Designing a minibinder for a Methanobrevibacter PIN domain-containing protein

Target sequence: MIFLDTSYIIGLIIKNDRYCNISNDIKSNLKNEAKITNITVLIEVLNSLNKYNFHGDVGELVKYLLSCNIFHFLTFDDYQIAINLFKYYDGGINFSDCTILESMQKHGITRIASFDSDFDKIRGIQRIGGV

Starting binder sequence: DDDDDSDDTKALKRALAAYLARAMLGDSSERLPKLFDFFLEIVNDMSDDELVKLAVNALANNPDESLKKAAKKRGSPFAGSAEKYAKKFGLPLN

Predicted structure:
Amino acid sequence: MIFLDTSYIIGLIIKNDRYCNISNDIKSNLKNEAKITNITVLIEVLNSLNKYNFHGDVGELVKYLLSCNIFHFLTFDDYQIAINLFKYYDGGINFSDCTILESMQKHGITRIASFDSDFDKIRGIQRIGGV
Amino acid sequence: DDDDDSDDTKALKRALAAYLARAMLGDSSERLPKLFDFFLEIVNDMSDDELVKLAVNALANNPDESLKKAAKKRGSPFAGSAEKYAKKFGLPLN
């Protein structure tokens, strides 16, 4: 099972994005693998659409994310753990990424589709982000 | 968005839309009716398999009584699919 990060999703939906070709290659390799994402990724993707002048169907995009095999709706306790991770990394990992780490840890996930090299700092995480 | 939906399917879709709206904005936001309409449109386009996935993922983290009641009303085929799905992905059933 692989976690789908914001940067991977942006590469799939924004044709002018620098990661578009890499995201589509990763998507082809993941067609039979179970997928997980979380509420943070949904919010970040929606927030990014204005920046990229997205012209696609927002409803289909939201449906795609909600249709992951696991969609983690973070609880209050999950956010508390994410805050503790944020403190532990002392500014090395942003808070949004700390919520992703909590989702991955809670569900036993070690692989992430992402172009954010900050995930390479984390022991036991394999980033799938362009080879 | 299909008039062929049973009353129990319509009720589940409305309960899921309400859950999604509250999950994003909280229970007391004055914007809930607009966000409810947005999510209802998305959920209306979902297949039964997609509805099972969403309901299981929603109930795994928050015991929403309205969603739980609506899911129960869908009957044994839906409940059996939800149980199988939850076991497959290690999700709790609430």
């Amino acid at each position: 099972m692989i976690f789908l990060d914001t940067s991977y999703i942006i590469g799939l939906i924004i044709k002018n994005d620098r990661y578009c070709n890499i995201s589509n290659d990763i998507k082809s390799n993941l067609k039979n693998e179970a997928k997980i994402t979380n509420i943070t990724v949904l919010i970040e993707v929606l927030n990014s659409l204005n920046k990229y002048n997205f012209h696609g169907d927002v409803g289909e995009l939201v449906k795609y994310l909600l249709s992951c095999n696991i969609f983690h709706f973070l609880t209050f306790d999950d956010y508390q753990i994410a805050i503790n991770l944020f403190k532990y990394y002392d500014g090395g990992i942003n808070f949004s990424d700390c919520t992703i780490l909590e989702s991955m840890q809670k569900h036993g996930i070690t692989r992430i589709a992402s172009f954010d090299s900050d995930f390479d700092k984390i022991r036991g995480i394999q980033r799938i982000g362009g080879v | 968005d299909d008039d062929d939906d049973s009353d129990d399917t319509k009720a589940l879709k409305r309960a899921l839309a309400a859950y999604l709206a509250r999950a994003m904005l909280g229970d007391s936001s004055e914007r809930l009716p607009k966000l409810f309409d947005f999510f209802l449109e998305i959920v209306n386009d979902m297949s039964d398999d997609e509805l099972v996935k969403l309901a299981v993922n929603a109930l795994a983290n928050n015991p929403d009584e309205s969603l739980k009641k609506a899911a129960k009303k869908r009957g044994s085929p839906f409940a059996g699919s939800a149980e199988k799905y939850a076991k497959k992905f290690g999700l709790p059933l609430n």

All structures and effects on binding described here are computer predictions, not laboratory measurements.

1. The starting binder is the first template, the design each candidate is built from and compared with. What does E50R/Y85F do, given that binder E50 forms a salt bridge with target K63 and binder Y85 hydrogen-bonds to the target's N69 backbone? Predicted affinity decreases sharply, and the template stays. No reliable complex emerges. Arginine probably repels K63, and phenylalanine lacks the hydroxyl for the hydrogen bond, so either could be responsible.

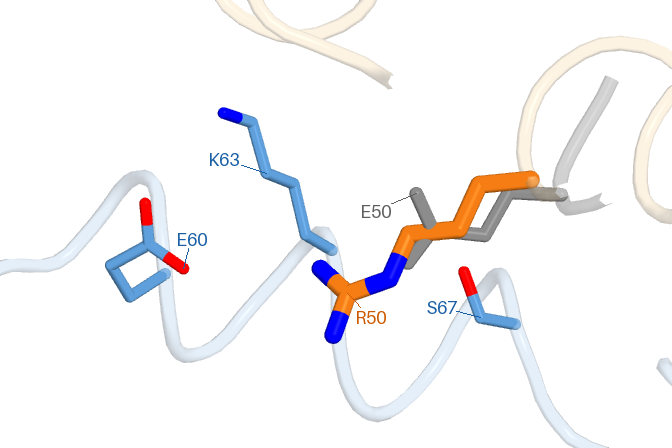
E50R near target E60, K63 and S67, with the old side chain gray, the new one orange and target residues blue. Here and below, any dashes link polar atoms that lie close in one sampled model; the text follows the consensus of the predictions, so the two can differ.

2. How does E50W/N57W fare, changing that salt-bridge partner and an asparagine that hydrogen-bonds to the target's N69 and F71 backbone while touching I70 and F71? The pair is predicted to be very damaging and is dropped. The binding mode becomes uncertain. Tryptophan cannot form a salt bridge, and may be too bulky to approach the backbone as asparagine does.

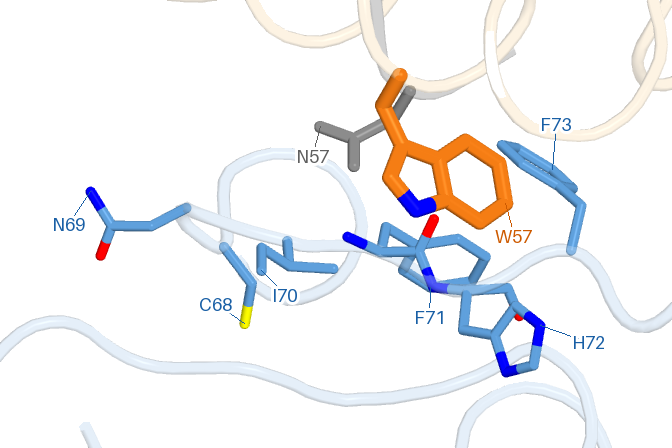
N57W, overlaid on the template's pose, beside target C68 through F73.

3. Binder Y19 rests against target F73, L20 against L66 and F73, and D45 holds K63 through a salt bridge and a backbone hydrogen bond. What follows from Y19A/L20E/D45E? Predicted binding is far weaker, so the template is unchanged. With no dependable structure to inspect, the likely costs are a lost aromatic ring and a charge placed against hydrophobic side chains.

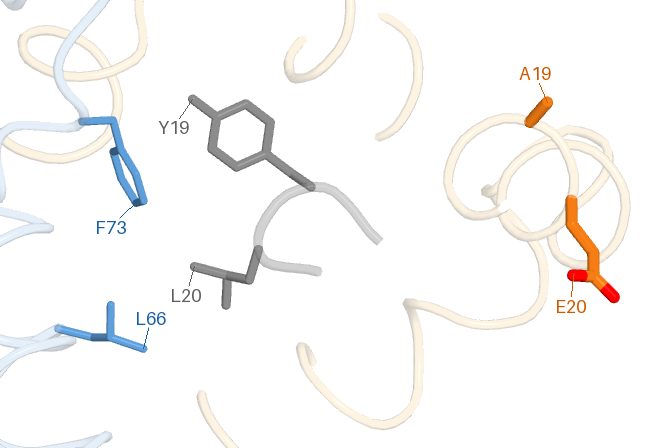
L20E and Y19A, overlaid on the template's pose, near target L66 and F73.

4. What happens with N61A/Y85H, where binder N61 touches target F73 and Y85 both touches N69 and bonds to its backbone? Predicted affinity increases, and this candidate becomes the template. A61 still meets F73, and H85 preserves both interactions with N69. Binder M24 now reaches target I43, and binder F89 reaches A34. The smaller side chains may let the surfaces settle closer, though neither swap can take sole credit.

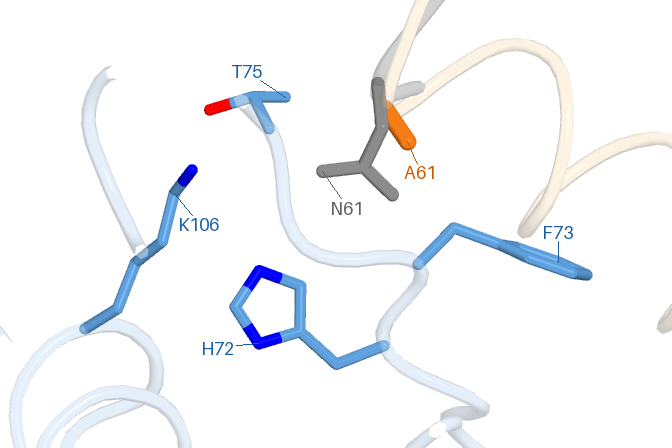
N61A among target H72, F73, T75 and K106.

5. Binder L20 lies against target L66 and F73, and F89 against M1, A34, N69 and I70. What is the effect of L20V/F89Y? It is predicted to be advantageous, and both swaps join the template. The two positions keep their partners, and Y89 adds a hydrogen bond to N69, plausibly through its new hydroxyl. Elsewhere, binder F39 gains contact with target V62 and L66, and binder E50 with S67.

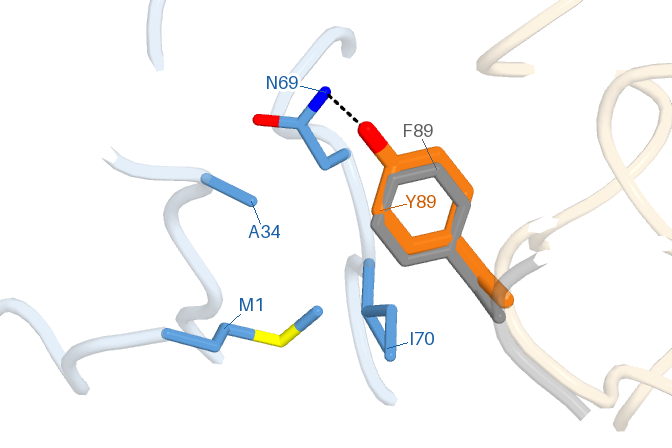
F89Y with target M1, A34, N69 and I70.

6. What about F39S/I42V, when binder F39 covers target V62 and L66, and I42 sits against G59, V62 and K63? The swaps are expected to hurt badly and are discarded. The binder can no longer be placed with confidence. Both side chains shrink, which probably leaves the hydrophobic face of this target helix poorly covered.

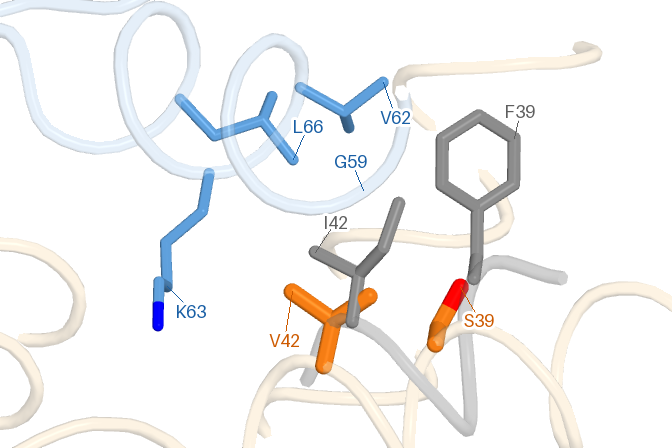
I42V and F39S facing target G59, V62, K63 and L66.

7. In the binder's third helix, L54 contacts target L66 and F73, while A58 only grazes F73. How does L54F/A58G compare? Predicted binding is much weaker, and the template stands. Both positions retain their contacts, but binder V20 loses target L66. That small change hardly explains the result. The larger ring may crowd its neighbors, or glycine may loosen the helix.

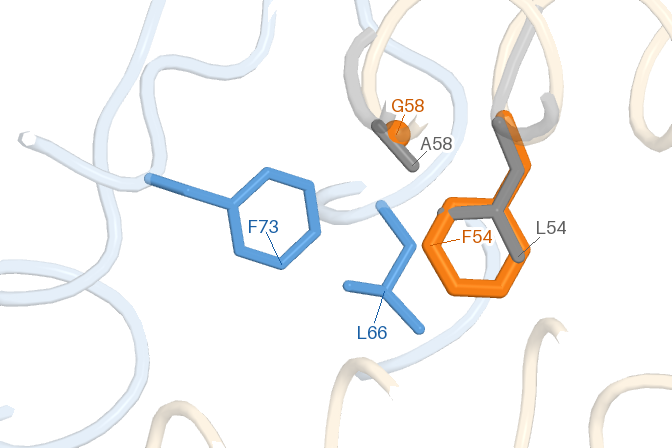
L54F and A58G next to target L66 and F73.

8. Binder Y19 leans on target F73, and N57 now hydrogen-bonds to the backbone of C68 and F71. Where does Y19I/N57M lead? Predicted affinity decreases steeply, and neither swap is kept. No trustworthy arrangement is found. Methionine cannot reproduce the amide's hydrogen bonds, and isoleucine may cover F73 less well than an aromatic ring.

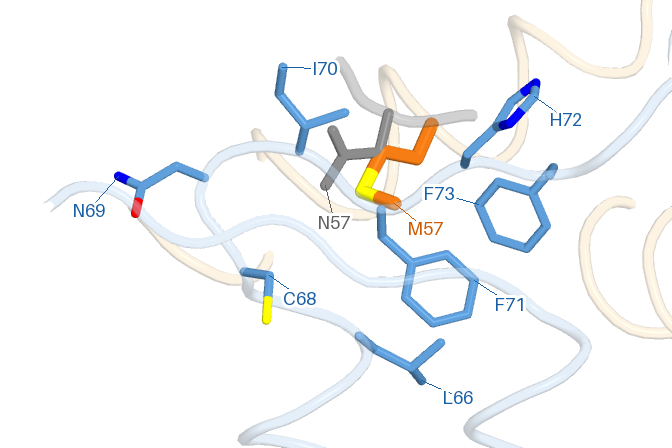
N57M, overlaid on the template's pose, near target L66 and C68 through F73.

9. What comes of E50D/H85Y, with binder E50 touching target S67 and H85 bonded to the N69 backbone? The pair is expected to hurt, so the template remains. Y85 keeps the bond, but D50 only brushes K63 and S67. Binder V20 loses target L66, binder K53 loses S67, and binder N57 loses its bond to C68. Aspartate may be too short, or the returning tyrosine may shift the fit.

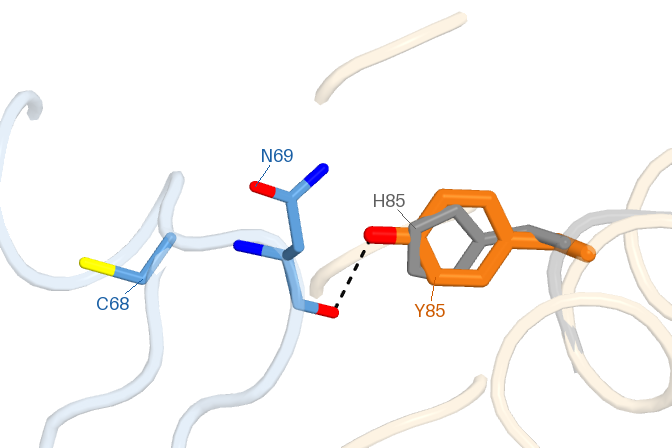
H85Y beside target C68 and N69.

10. Binder I42 touches target G59, V62 and K63; D45 pairs with K63 but lies near the like-charged E60; and N62 skims T75. What does I42E/D45E/N62Y bring? It is predicted to be damaging and is set aside. E42 retains only G59, E45 trades the salt bridge for a backbone hydrogen bond with K63, and Y62 finds no lasting partner. Binder K53 also loses target S67. Lost hydrophobic contact with V62 is a plausible cause.

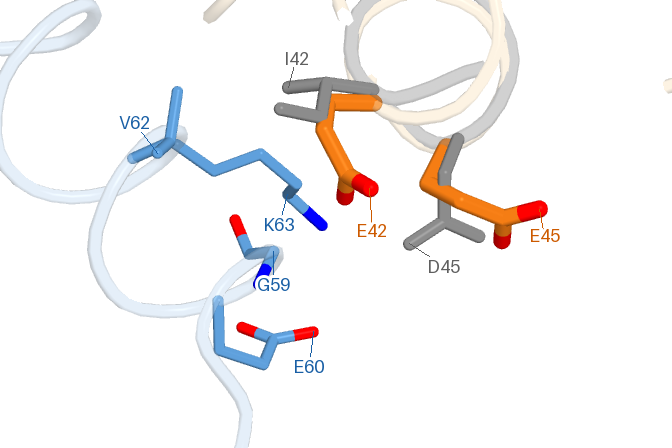
I42E and D45E opposite target G59, E60, V62 and K63.

11. How does the binder respond to N57L/L91D, which replaces the asparagine bonded to the target's C68 and F71 backbone and a loop leucine touching target I70? Predicted binding is far weaker, and the candidate is dropped. Its placement is unresolved. Leucine is close to asparagine in size but has no side-chain hydrogen-bonding groups, while aspartate probably suits the nonpolar I70 poorly.

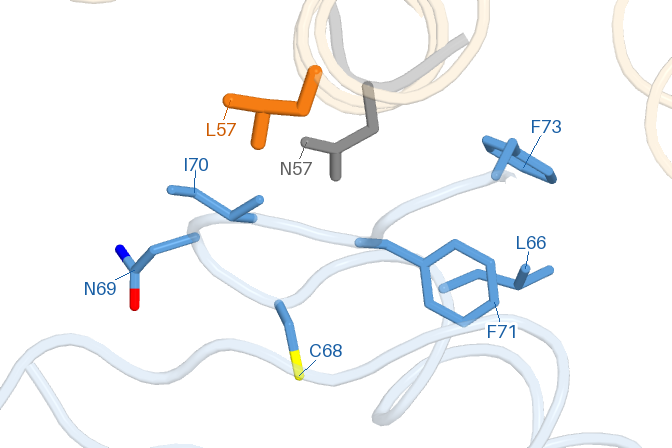
N57L, overlaid on the template's pose, near target L66, C68 through F71, and F73.

12. Binder Y19 contacts target F73, and M46 spans K63 and L66. What is the result of Y19L/M46S? The swaps are expected to hurt severely, leaving the template as it is. No credible complex forms in the prediction. Serine is probably too short and polar to replace methionine, and position 19 again gives up its ring.

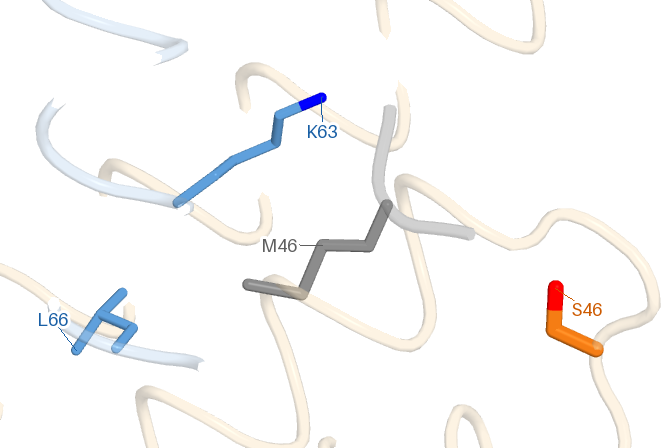
M46S, overlaid on the template's pose, by target K63 and L66.

13. What does N57Y/A61S do, altering the binder's link to the target's C68 and F71 backbone and the alanine against target F73? Predicted affinity decreases greatly, and both swaps are rejected. The binding geometry is uncertain. Tyrosine can hydrogen-bond, but its hydroxyl probably lies too far out to replace the amide, and serine adds polarity beside F73.

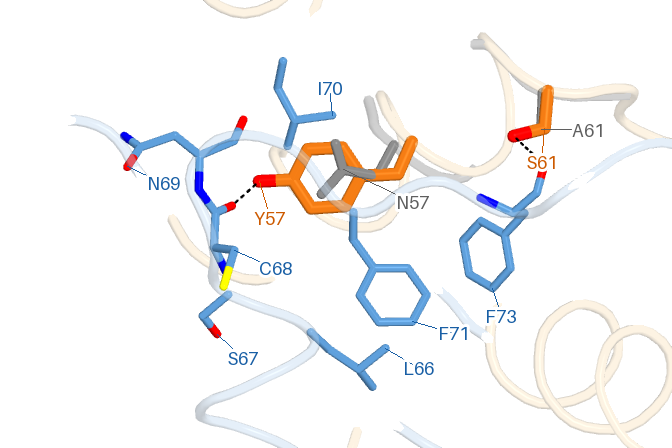
N57Y and A61S along target L66 through F71 and F73.

14. Binder E30 sits in a loop without a consistent target partner, while D45 lies near target E60 and forms a salt bridge with K63. How does E30P/D45E fare? It is expected to help and becomes the template. P30 stays off the interface. E45 makes a backbone hydrogen bond with K63 in place of the salt bridge and no longer sits close to E60, while binder K53 loses target S67. Reduced repulsion or a stiffer loop could explain the gain. D45E also appeared in candidates 3 and 10, which suggests that its companions caused those losses.

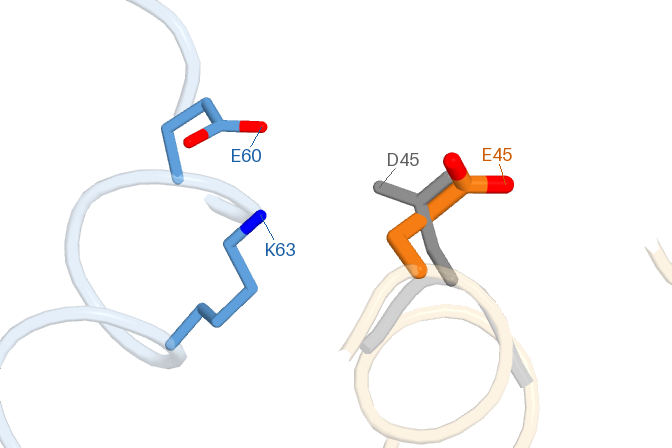
D45E near target E60 and K63.

15. What should be expected of D4G/L25V/N62R, when binder D4 and L25 have no regular target contact and N62 just brushes target T75? Predicted binding is stronger, and all three swaps enter the template. None of the new residues touches the target consistently, so contacts do not explain the gain. An effect on the binder's own shape or charge is possible.

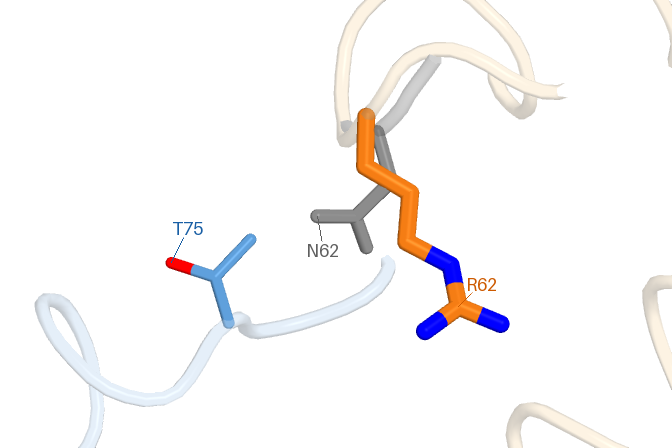
N62R in the vicinity of target T75.

16. Binder A23 and A61 both touch target F73. What follows from A23S/A61L? The pair is predicted to be highly damaging, and the template holds. Both new residues still meet F73, and L61 also reaches T75, so an added contact does not guarantee a better prediction. Serine may be too polar beside the ring, or leucine too large for the space.

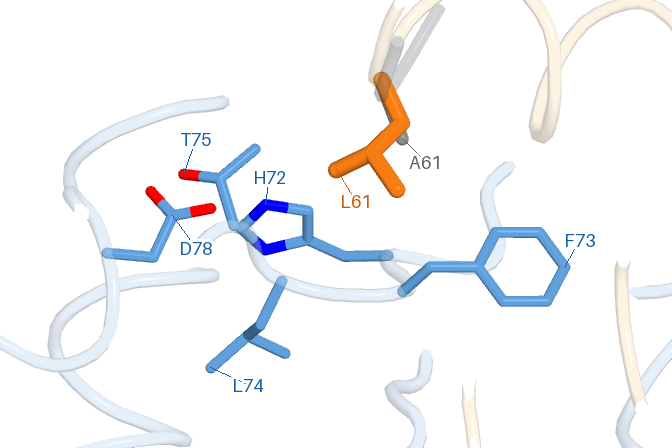
A61L beside target H72 through T75 and D78.

17. What happens with E50K/K53R/A58Y, where binder E50 lies against target K63 and S67, K53 lightly touches S67 through N69, and A58 grazes F73? Predicted affinity decreases markedly, and nothing is carried forward. The model cannot settle on a complex. Lysine at 50 probably repels K63, as arginine may have in candidate 1, and tyrosine may not fit where alanine did.

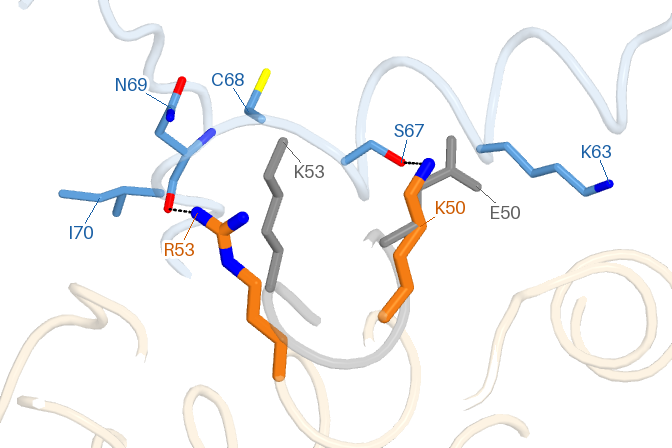
K53R and E50K near target K63 and S67 through I70.

18. Binder E50 contacts target K63 and S67, L54 contacts L66 and F73, and N57 bonds to the C68 and F71 backbone. How does E50Q/L54M/N57Y compare? Predicted binding is much weaker, so the template is retained. Again there is no reliable structure. Losing the asparagine's hydrogen bonds is a likely contributor, although the neutralized charge and the more flexible methionine may also matter.

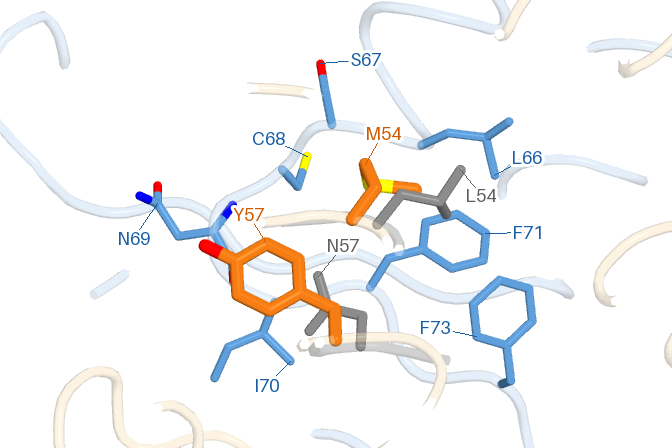
N57Y and L54M, overlaid on the template's pose, along target L66 through F71 and F73.

The best design overall is candidate 15, which carries D4G/L20V/L25V/E30P/D45E/N61A/N62R/Y85H/F89Y. Its interface is modelled with confidence, and its predicted binding is far stronger than that of the starting binder.

Final binder sequence: DDDGDSDDTKALKRALAAYVARAMVGDSSPRLPKLFDFFLEIVNEMSDDELVKLAVNALAARPDESLKKAAKKRGSPFAGSAEKHAKKYGLPLN

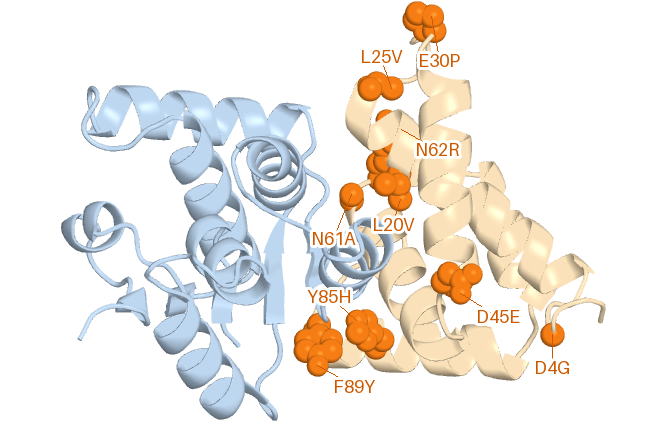
The final complex, with the target pale blue, the binder pale orange and side chains that differ from the start as orange spheres.

The predictions favor close hydrophobic cover of target V62, L66 and F73. Binder F38, F39, I42, M46 and L54 supply it along the target helix. Around F73, they favor aromatic Y19, aliphatic V20 and L54, and small alanines at 23 and 61. Near target K63, the preferred binder residues are glutamates at 45 and 50.

Along target C68 through F71, the predictions favor well-placed hydrogen bonds: binder N57 to the backbone of C68 and F71, H85 to the N69 backbone, and Y89 to N69, with nonpolar L91 against I70. Every candidate that replaces N57 has far weaker predicted binding.

The predictions argue against positive charge at binder position 50, acids at 20, 42 or 91, serine at 23, 39 or 46, loss of the ring at 19, and bulky side chains at 57, 58 or 61. Because every candidate combines swaps, these preferences are inferences, and none is established for a single position alone.